# Substitutions in a minibinder against an anti-sigma factor antagonist

The binding site on this anti-sigma factor antagonist, from an Anaerolineae bacterium, poses a mixed chemical problem: nonpolar helical surface lies beside basic side chains and loops with exposed backbone. A binder must cover the nonpolar surface while accommodating these polar neighbors.

Target sequence: MSDHQIVRTELKRCDLYKLSGRFDSSRSQEVGDALRYSMDLNHYHLVLDMTDVEYISSGFLRVLVGTQKEVKRFNRGDVYLASPSQRIQDVLKLAGLSEMFRTFATPEEAVGAW

Starting minibinder, 94 residues: QSSSRVYRERRREFRRMAREGYSPREIFRVARDWFLEAYYESEEEEEEEDEEEEEELEEALDLFFEFLDFFRGMYGESPEEEQEAFEEFLAELQ

Predicted structure:
């Protein structure tokens, strides 16, 4: 198992999280913990690079919603999604969350929007 | 006043809707709308956290995501199979 399935990179205007693989319930909790690390540093501009994400559970969606609620308080930030596959986009649409998160075709565009 | 009471009433309402002939997808939309309403209401109400309001949002999230998991699991199944499985799913929401 690779040690680099969630890779944080601190950029000038945001924190970039590259996610890879399948995010079942336990892996989704790890994402939640990683994003909390940014919030503990008062970093509220978040980009999730989903280029290599193969699957997300409902637990993953719960983490996204909870994190977005937290970082958006007082207009401090948001969670941007980059490069989600069509399958991932279909899950967001089924859940009614397609318009809740700004989504970009590439990580470079998402970072640039910050 | 108790968010537990409100959530139990919601579960009973969903079961009632099923008995009245509402489709699984219609009931799903109601659960989703409850979650979205709770989410946006909590976003409007200041930084002050209300323990009951936060608990209501968490329970709305839990219930909504159980519905979502059900429908993702039913991908490709016939409407008849979905209906039968949905009735069992609702009966197990305790």

All structures and binding outcomes here are predictions from modelled interfaces, not measurements. Substitutions are always in the binder, and target residues are marked as such.

## E43M and L68F

In the starting binder, Glu43 on helix 2 forms a salt bridge with target Lys72, and Leu68 on helix 3 contacts target Leu94 and Ala95. The variant is predicted to bind more tightly and becomes the running best. Met43 lies along target Lys69 and Lys72, while Phe68 extends its contacts to target Ser58, Leu61 and Val91. The ring plausibly fills this patch better, although neither substitution is tested alone.

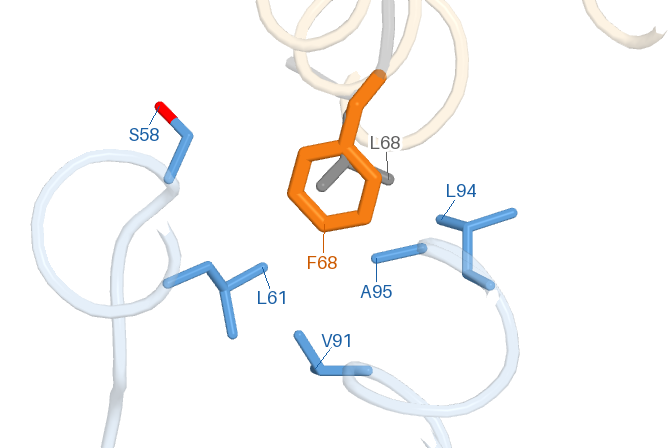
L68F beside target Ser58, Leu61, Val91, Leu94 and Ala95, with the old side chain gray, the new one orange and target residues blue. Only one of the repeated predictions is pictured each time, with dashes for its possible hydrogen bonds; only those that persist from model to model count as bonds in the text.

## E54L and R72G

Binder Glu54 grazes target Lys69, while binder Arg72 contacts target Tyr55 and Val91 and hydrogen-bonds to the backbone of target Ile56. Predicted affinity decreases. Leu54 remains marginal and Gly72 makes no lasting contact, so losing the arginine is the likelier cause.

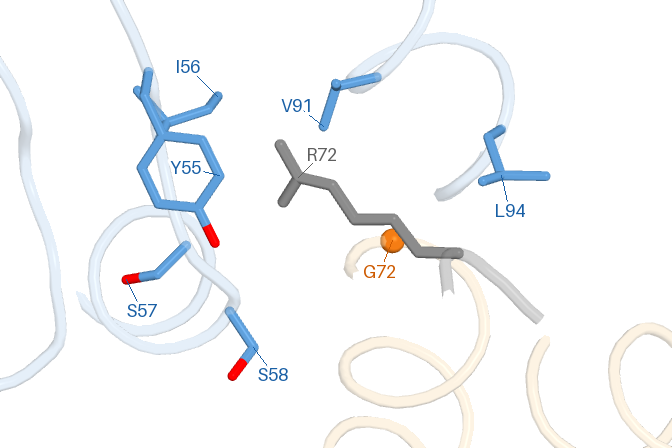
R72G near target Tyr55, Ile56 and Val91.

## F65Y and D69N

Binder Phe65 rests against target Ser58, Leu61 and Arg62, and binder Asp69 hydrogen-bonds to that serine. This variant ranks far lower. Those interactions persist, and Tyr65 even adds a hydrogen bond to the target Arg62 backbone, so the contacts do not explain the drop.

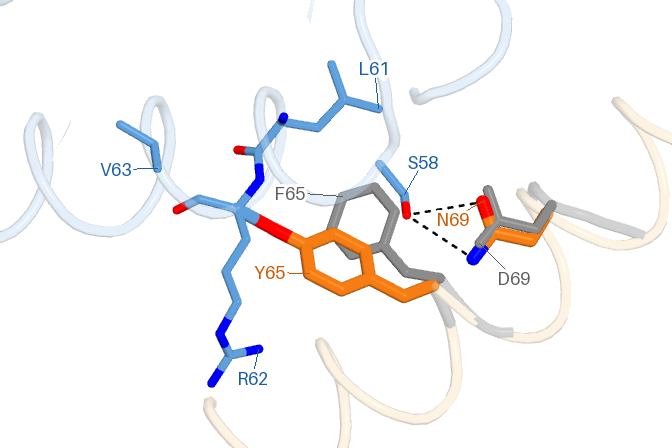
F65Y and D69N beside target Ser58, Leu61 and Arg62.

## L63A and F68L

Binder Leu63 has no stable target contact, whereas Phe68 spans the patch from target Leu61 to Ala95. Much weaker binding is predicted, with no reliable placement of the binder. Removing the ring may loosen the interface, and Ala63 may weaken the binder's own packing.

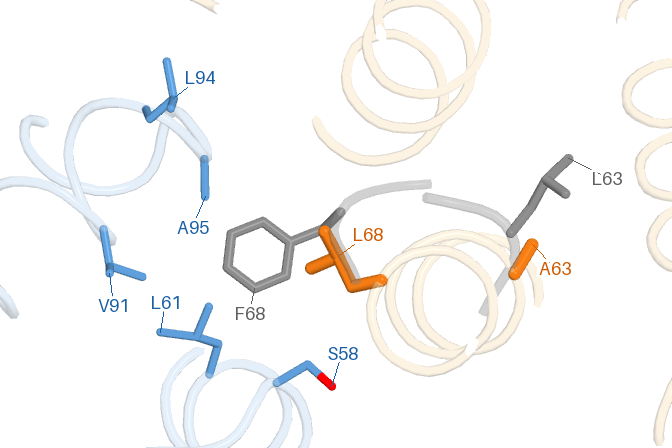
F68L and L63A, with target Leu61, Val91, Leu94 and Ala95.

## L61Y and F65V

Binder Leu61 lightly touches target Arg62 and Val65, and binder Phe65 covers target Ser58, Leu61 and Arg62. The pair is expected to hurt severely, and the bound arrangement is uncertain. Valine is smaller than phenylalanine and poorly suited to helices, but the bulky tyrosine could also contribute.

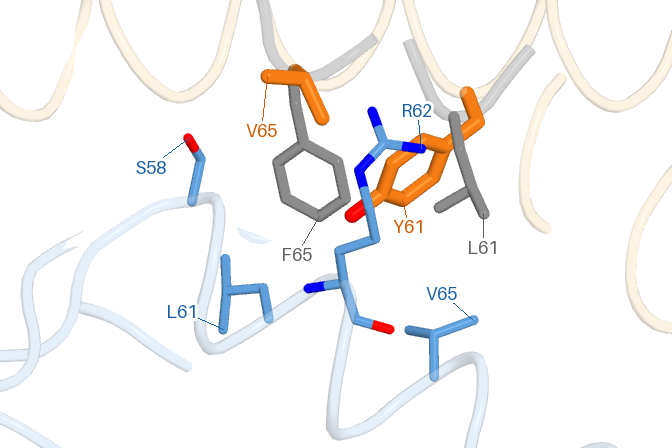
L61Y and F65V near target Ser58, Leu61, Arg62 and Val65.

## Y39D and F68N

Binder Tyr39 contacts target Val65, Lys69 and Met100 and hydrogen-bonds to target Gln68; binder Phe68 covers the patch around target Val91. Predicted affinity falls sharply, and no dependable complex emerges. Small polar side chains probably cannot replace two rings on largely nonpolar surface.

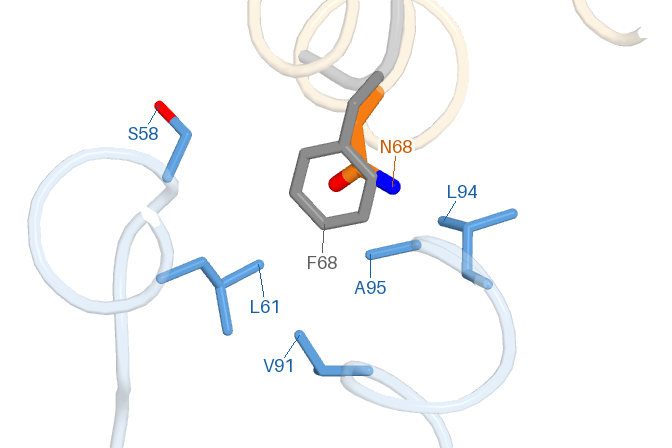
F68N, overlaid on the earlier design's pose, with target Leu61, Val91, Leu94 and Ala95.

## F64Y and R72D

Binder Phe64 touches target Ala95, and binder Arg72 reaches target Tyr55, Ile56 and Val91. The variant ranks lower. Tyr64 gains a hydrogen bond to the target Ala95 backbone, but Asp72 only brushes target Tyr55. Aspartate probably lacks the reach and hydrogen-bond donors to replace arginine.

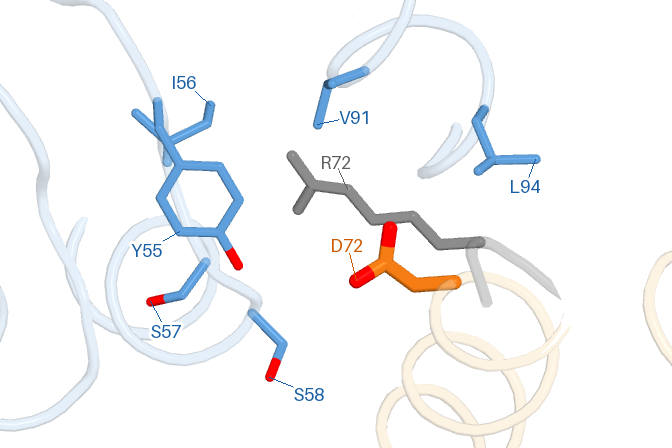
R72D near target Tyr55, Ile56 and Val91.

## F64M

Binder Phe64, which sits against target Ala95, is replaced on its own. Predicted affinity increases, and F64M joins the running best. Met64 only skims that alanine, and binder Phe35 loses contact with target Leu97, so the contacts offer no explanation. A flexible side chain may let its neighbors settle more comfortably.

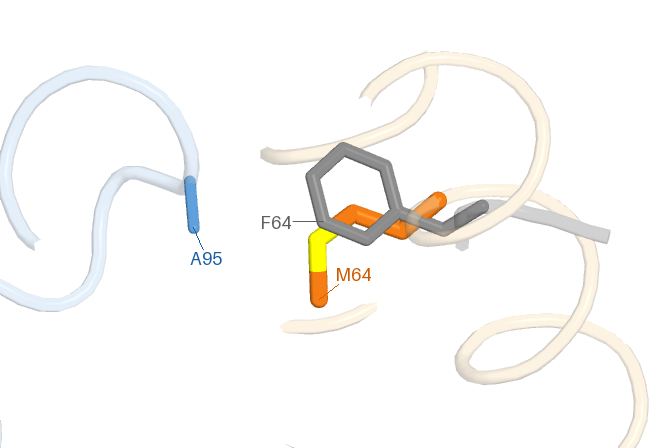
F64M beside target Ala95.

## P24I and L61E

Binder Pro24, on helix 2, has no persistent target contact; binder Leu61 now leans on target Arg62. The variant is predicted to bind far more weakly. Glu61 forms a salt bridge with that arginine, and Ile24 stays out of contact. Losing proline might alter the binder's fold, but the contacts leave the decline unexplained.

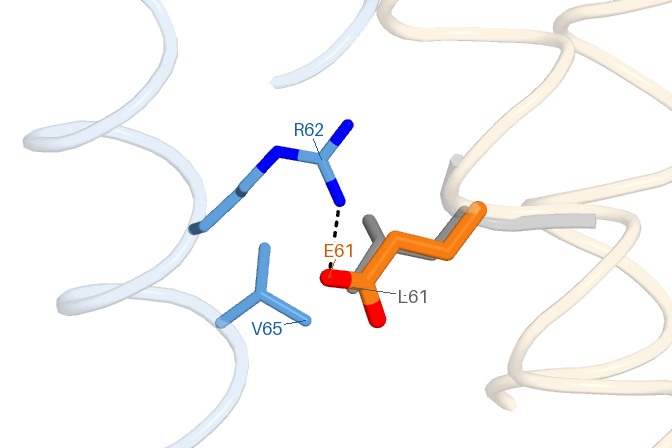
L61E beside target Arg62 and Val65.

## R29Q and L36H

Binder Arg29 makes no lasting contact, and binder Leu36 grazes target Gly96, Leu97 and Met100. This variant ranks higher, so both substitutions are carried forward. His36 meets target Gly96 and hydrogen-bonds to its backbone, while Gln29 remains unengaged. Binder Glu49 and Glu54 also gain salt bridges to target Arg73 and Lys69, respectively. The new bonds, or less positive charge near a basic site, could account for the gain.

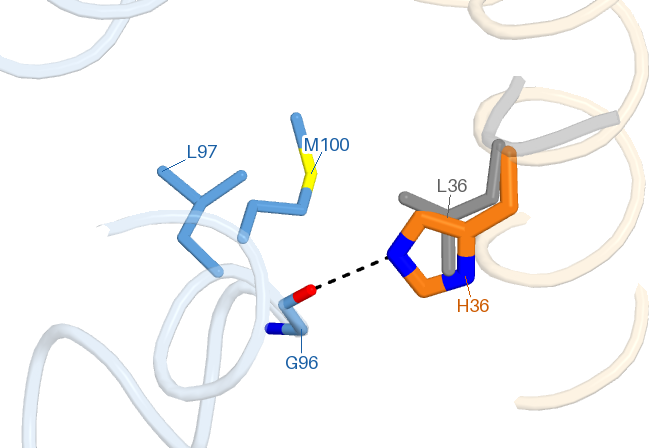
L36H beside target Gly96, Leu97 and Met100.

## R32F and R72Y

Binder Arg32 and Arg72 hydrogen-bond to the backbones of target Leu94 and Ile56, respectively. A large decrease in predicted affinity follows. Phe32 contacts target Gly96 and Met100, and Tyr72 contacts target Tyr55, Val91 and Leu94, but both backbone bonds vanish, as does that of binder His36. The added packing apparently cannot compensate.

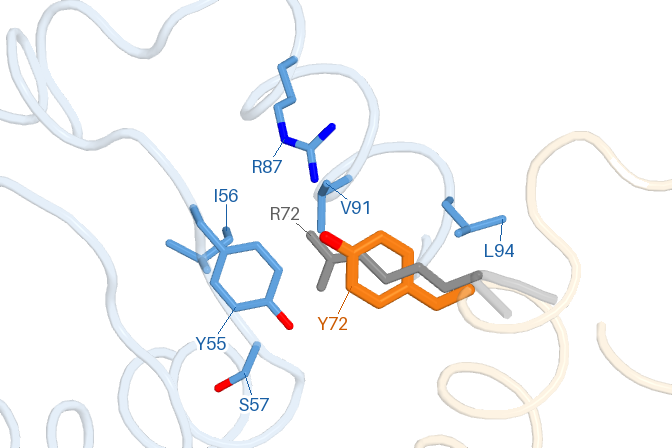
R72Y near target Tyr55, Ile56, Val91 and Leu94.

## H36L and L61E

Binder His36 bonds to target Gly96, and binder Leu61 touches target Arg62. The ranking is essentially unchanged, and the running best stays. Leu36 loses the backbone bond, while Glu61 pairs with the arginine. Either these effects offset each other or neither matters much.

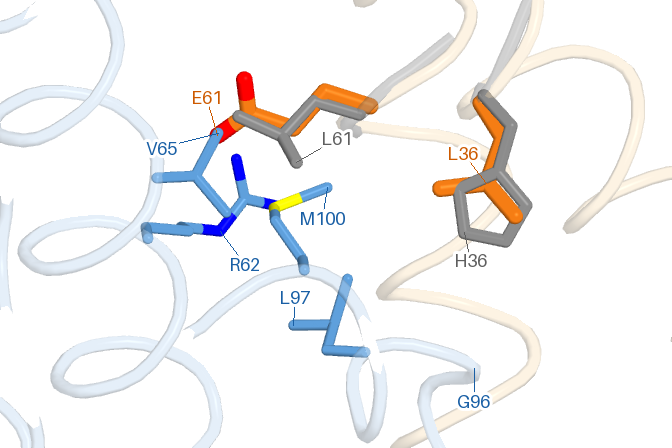
H36L and L61E with target Arg62, Gly96, Leu97 and Met100.

## L61E and Q83R

Binder Leu61 contacts target Arg62, whereas binder Gln83 on helix 4 lies outside the interface. Predicted affinity holds about level, and neither substitution is kept. Glu61 again forms its salt bridge, and Arg83 finds no target partner. The bridge may only repay the cost of lost packing and displaced water, which casts suspicion on P24I in the earlier pairing.

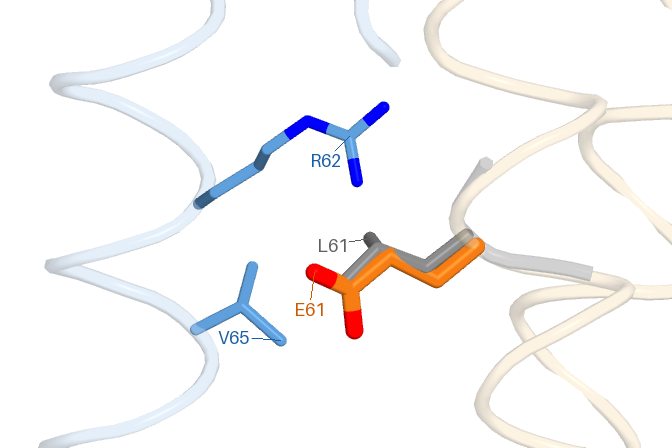
L61E near target Arg62 and Val65.

## Y40R

Binder Tyr40 has only glancing contact with target Met100. The substitution is expected neither to help nor to hurt, and is not retained. Arg40 makes no stable contact, suggesting that this position contributes little.

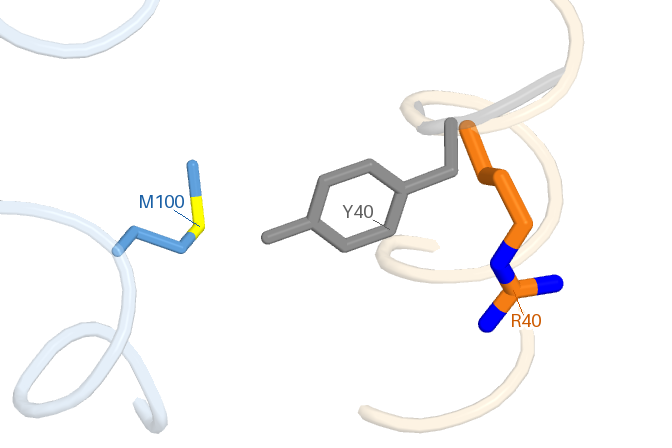
Y40R near target Met100.

## F68L and R72Q

Binder Phe68 spans the patch around target Leu61 and Val91, and binder Arg72 bonds to target Ile56. The variant is predicted to bind more weakly. Leu68 retains only target Leu94 and Ala95, Gln72 loses the backbone bond, and binder Asp69 releases target Ser58. Both replacements seem too short to maintain this end of the interface.

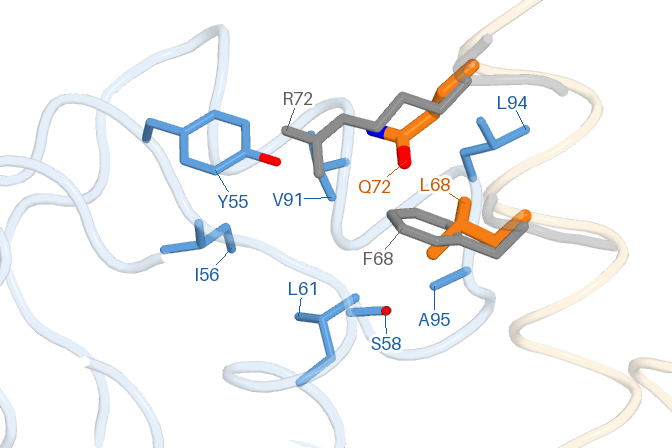
F68L and R72Q with target Ile56, Ser58, Leu61, Val91 and Leu94.

## R25E and L61E

Binder Arg25 brushes target Leu94, and binder Leu61 rests on target Arg62. The variant ranks alongside the running best without replacing it. Glu25 has no lasting contact, and the Glu61 salt bridge to target Arg62 again brings no evident advantage.

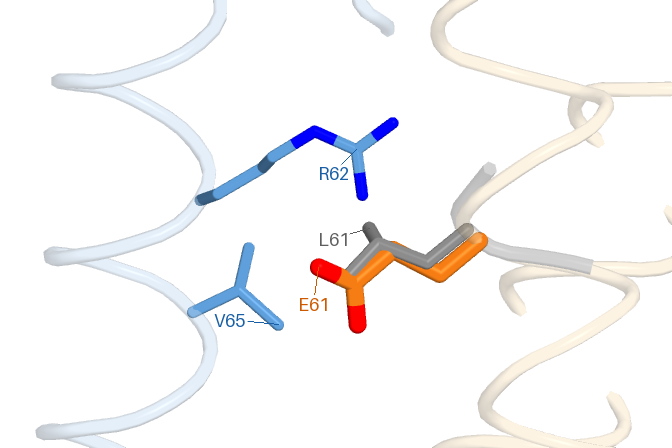
L61E with target Arg62 and Val65.

## Y39I and D69L

Binder Tyr39 lies across target Val65, Lys69 and Met100 and bonds to target Gln68; binder Asp69 bonds to target Ser58. Predicted affinity drops steeply, and the binder cannot be positioned with confidence. Neither new side chain can form hydrogen bonds, which may contribute along with the missing ring.

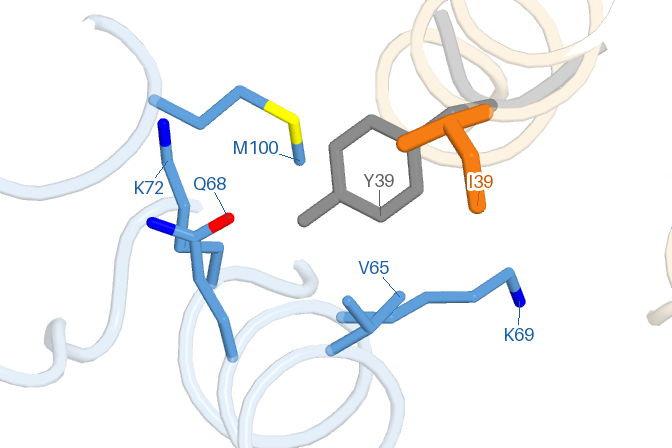
Y39I, overlaid on the earlier design's pose, with target Val65, Gln68, Lys69 and Met100.

## S42L and G73A

Binder Ser42 just reaches target Lys69, and binder Gly73 has no regular contact. Predicted binding stays about the same, so neither substitution is adopted. Leu42 settles against the lysine, Ala73 remains unengaged, and binder Glu49 loses its bridge to target Arg73. Extra packing at this edge appears to add little.

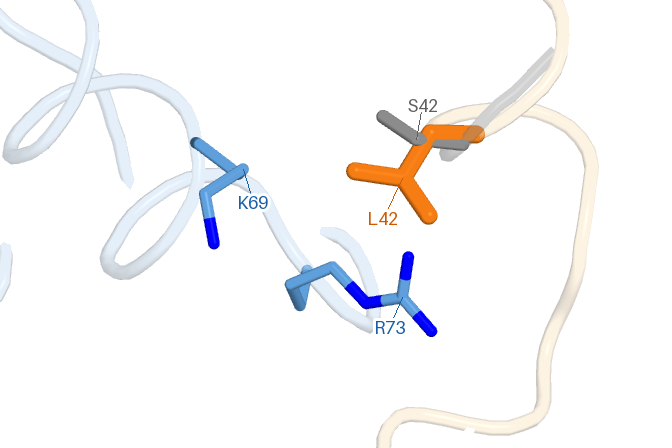
S42L near target Lys69 and Arg73.

## The resulting design and what the target favors

The overall best is the variant that adds R29Q and L36H to E43M, L68F and F64M. It ranks far higher than the start, and its interface is modelled with confidence.

Final sequence: QSSSRVYRERRREFRRMAREGYSPREIFQVARDWFHEAYYESMEEEEEEDEEEEEELEEALDLMFEFFDFFRGMYGESPEEEQEAFEEFLAELQ

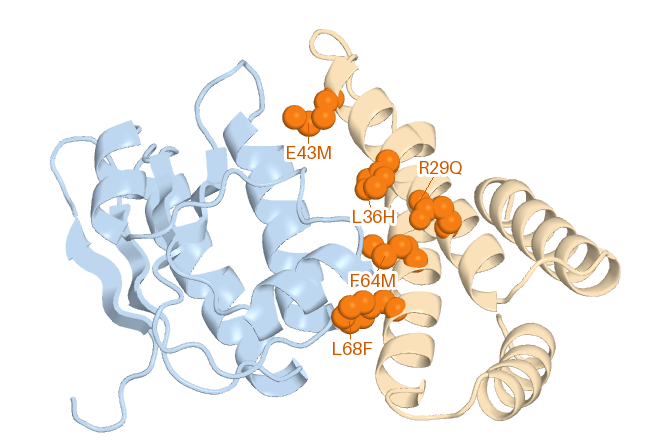
The final complex, with the target pale blue, the binder pale orange and side chains that differ from the start as orange spheres.

The predictions favor an aromatic core: binder Phe65 and Phe68 around target Leu61, with Phe68 extending to target Val91, Leu94 and Ala95, and binder Tyr39 over target Val65 and Met100. At binder position 64, methionine is preferred to phenylalanine, the only gain traced to a single substitution.

Around this core, the favored design hydrogen-bonds to target backbone through Arg72, Arg32 and His36, although the histidine appears replaceable when Glu61 is present. Binder Asp69 engages target Ser58, and binder Met43 lies along the target's lysines. Binder Glu49, Glu54 and Asp62 pair with target Arg73, Lys69 and Arg62, respectively.

Every variant that shrinks a core ring or replaces binder Arg72, Asp69 or Pro24 ranks lower, so the predictions argue against those changes, with the caveat that each comes paired with another substitution. An added salt bridge at binder position 61, or extra packing at 42, shows no predicted benefit.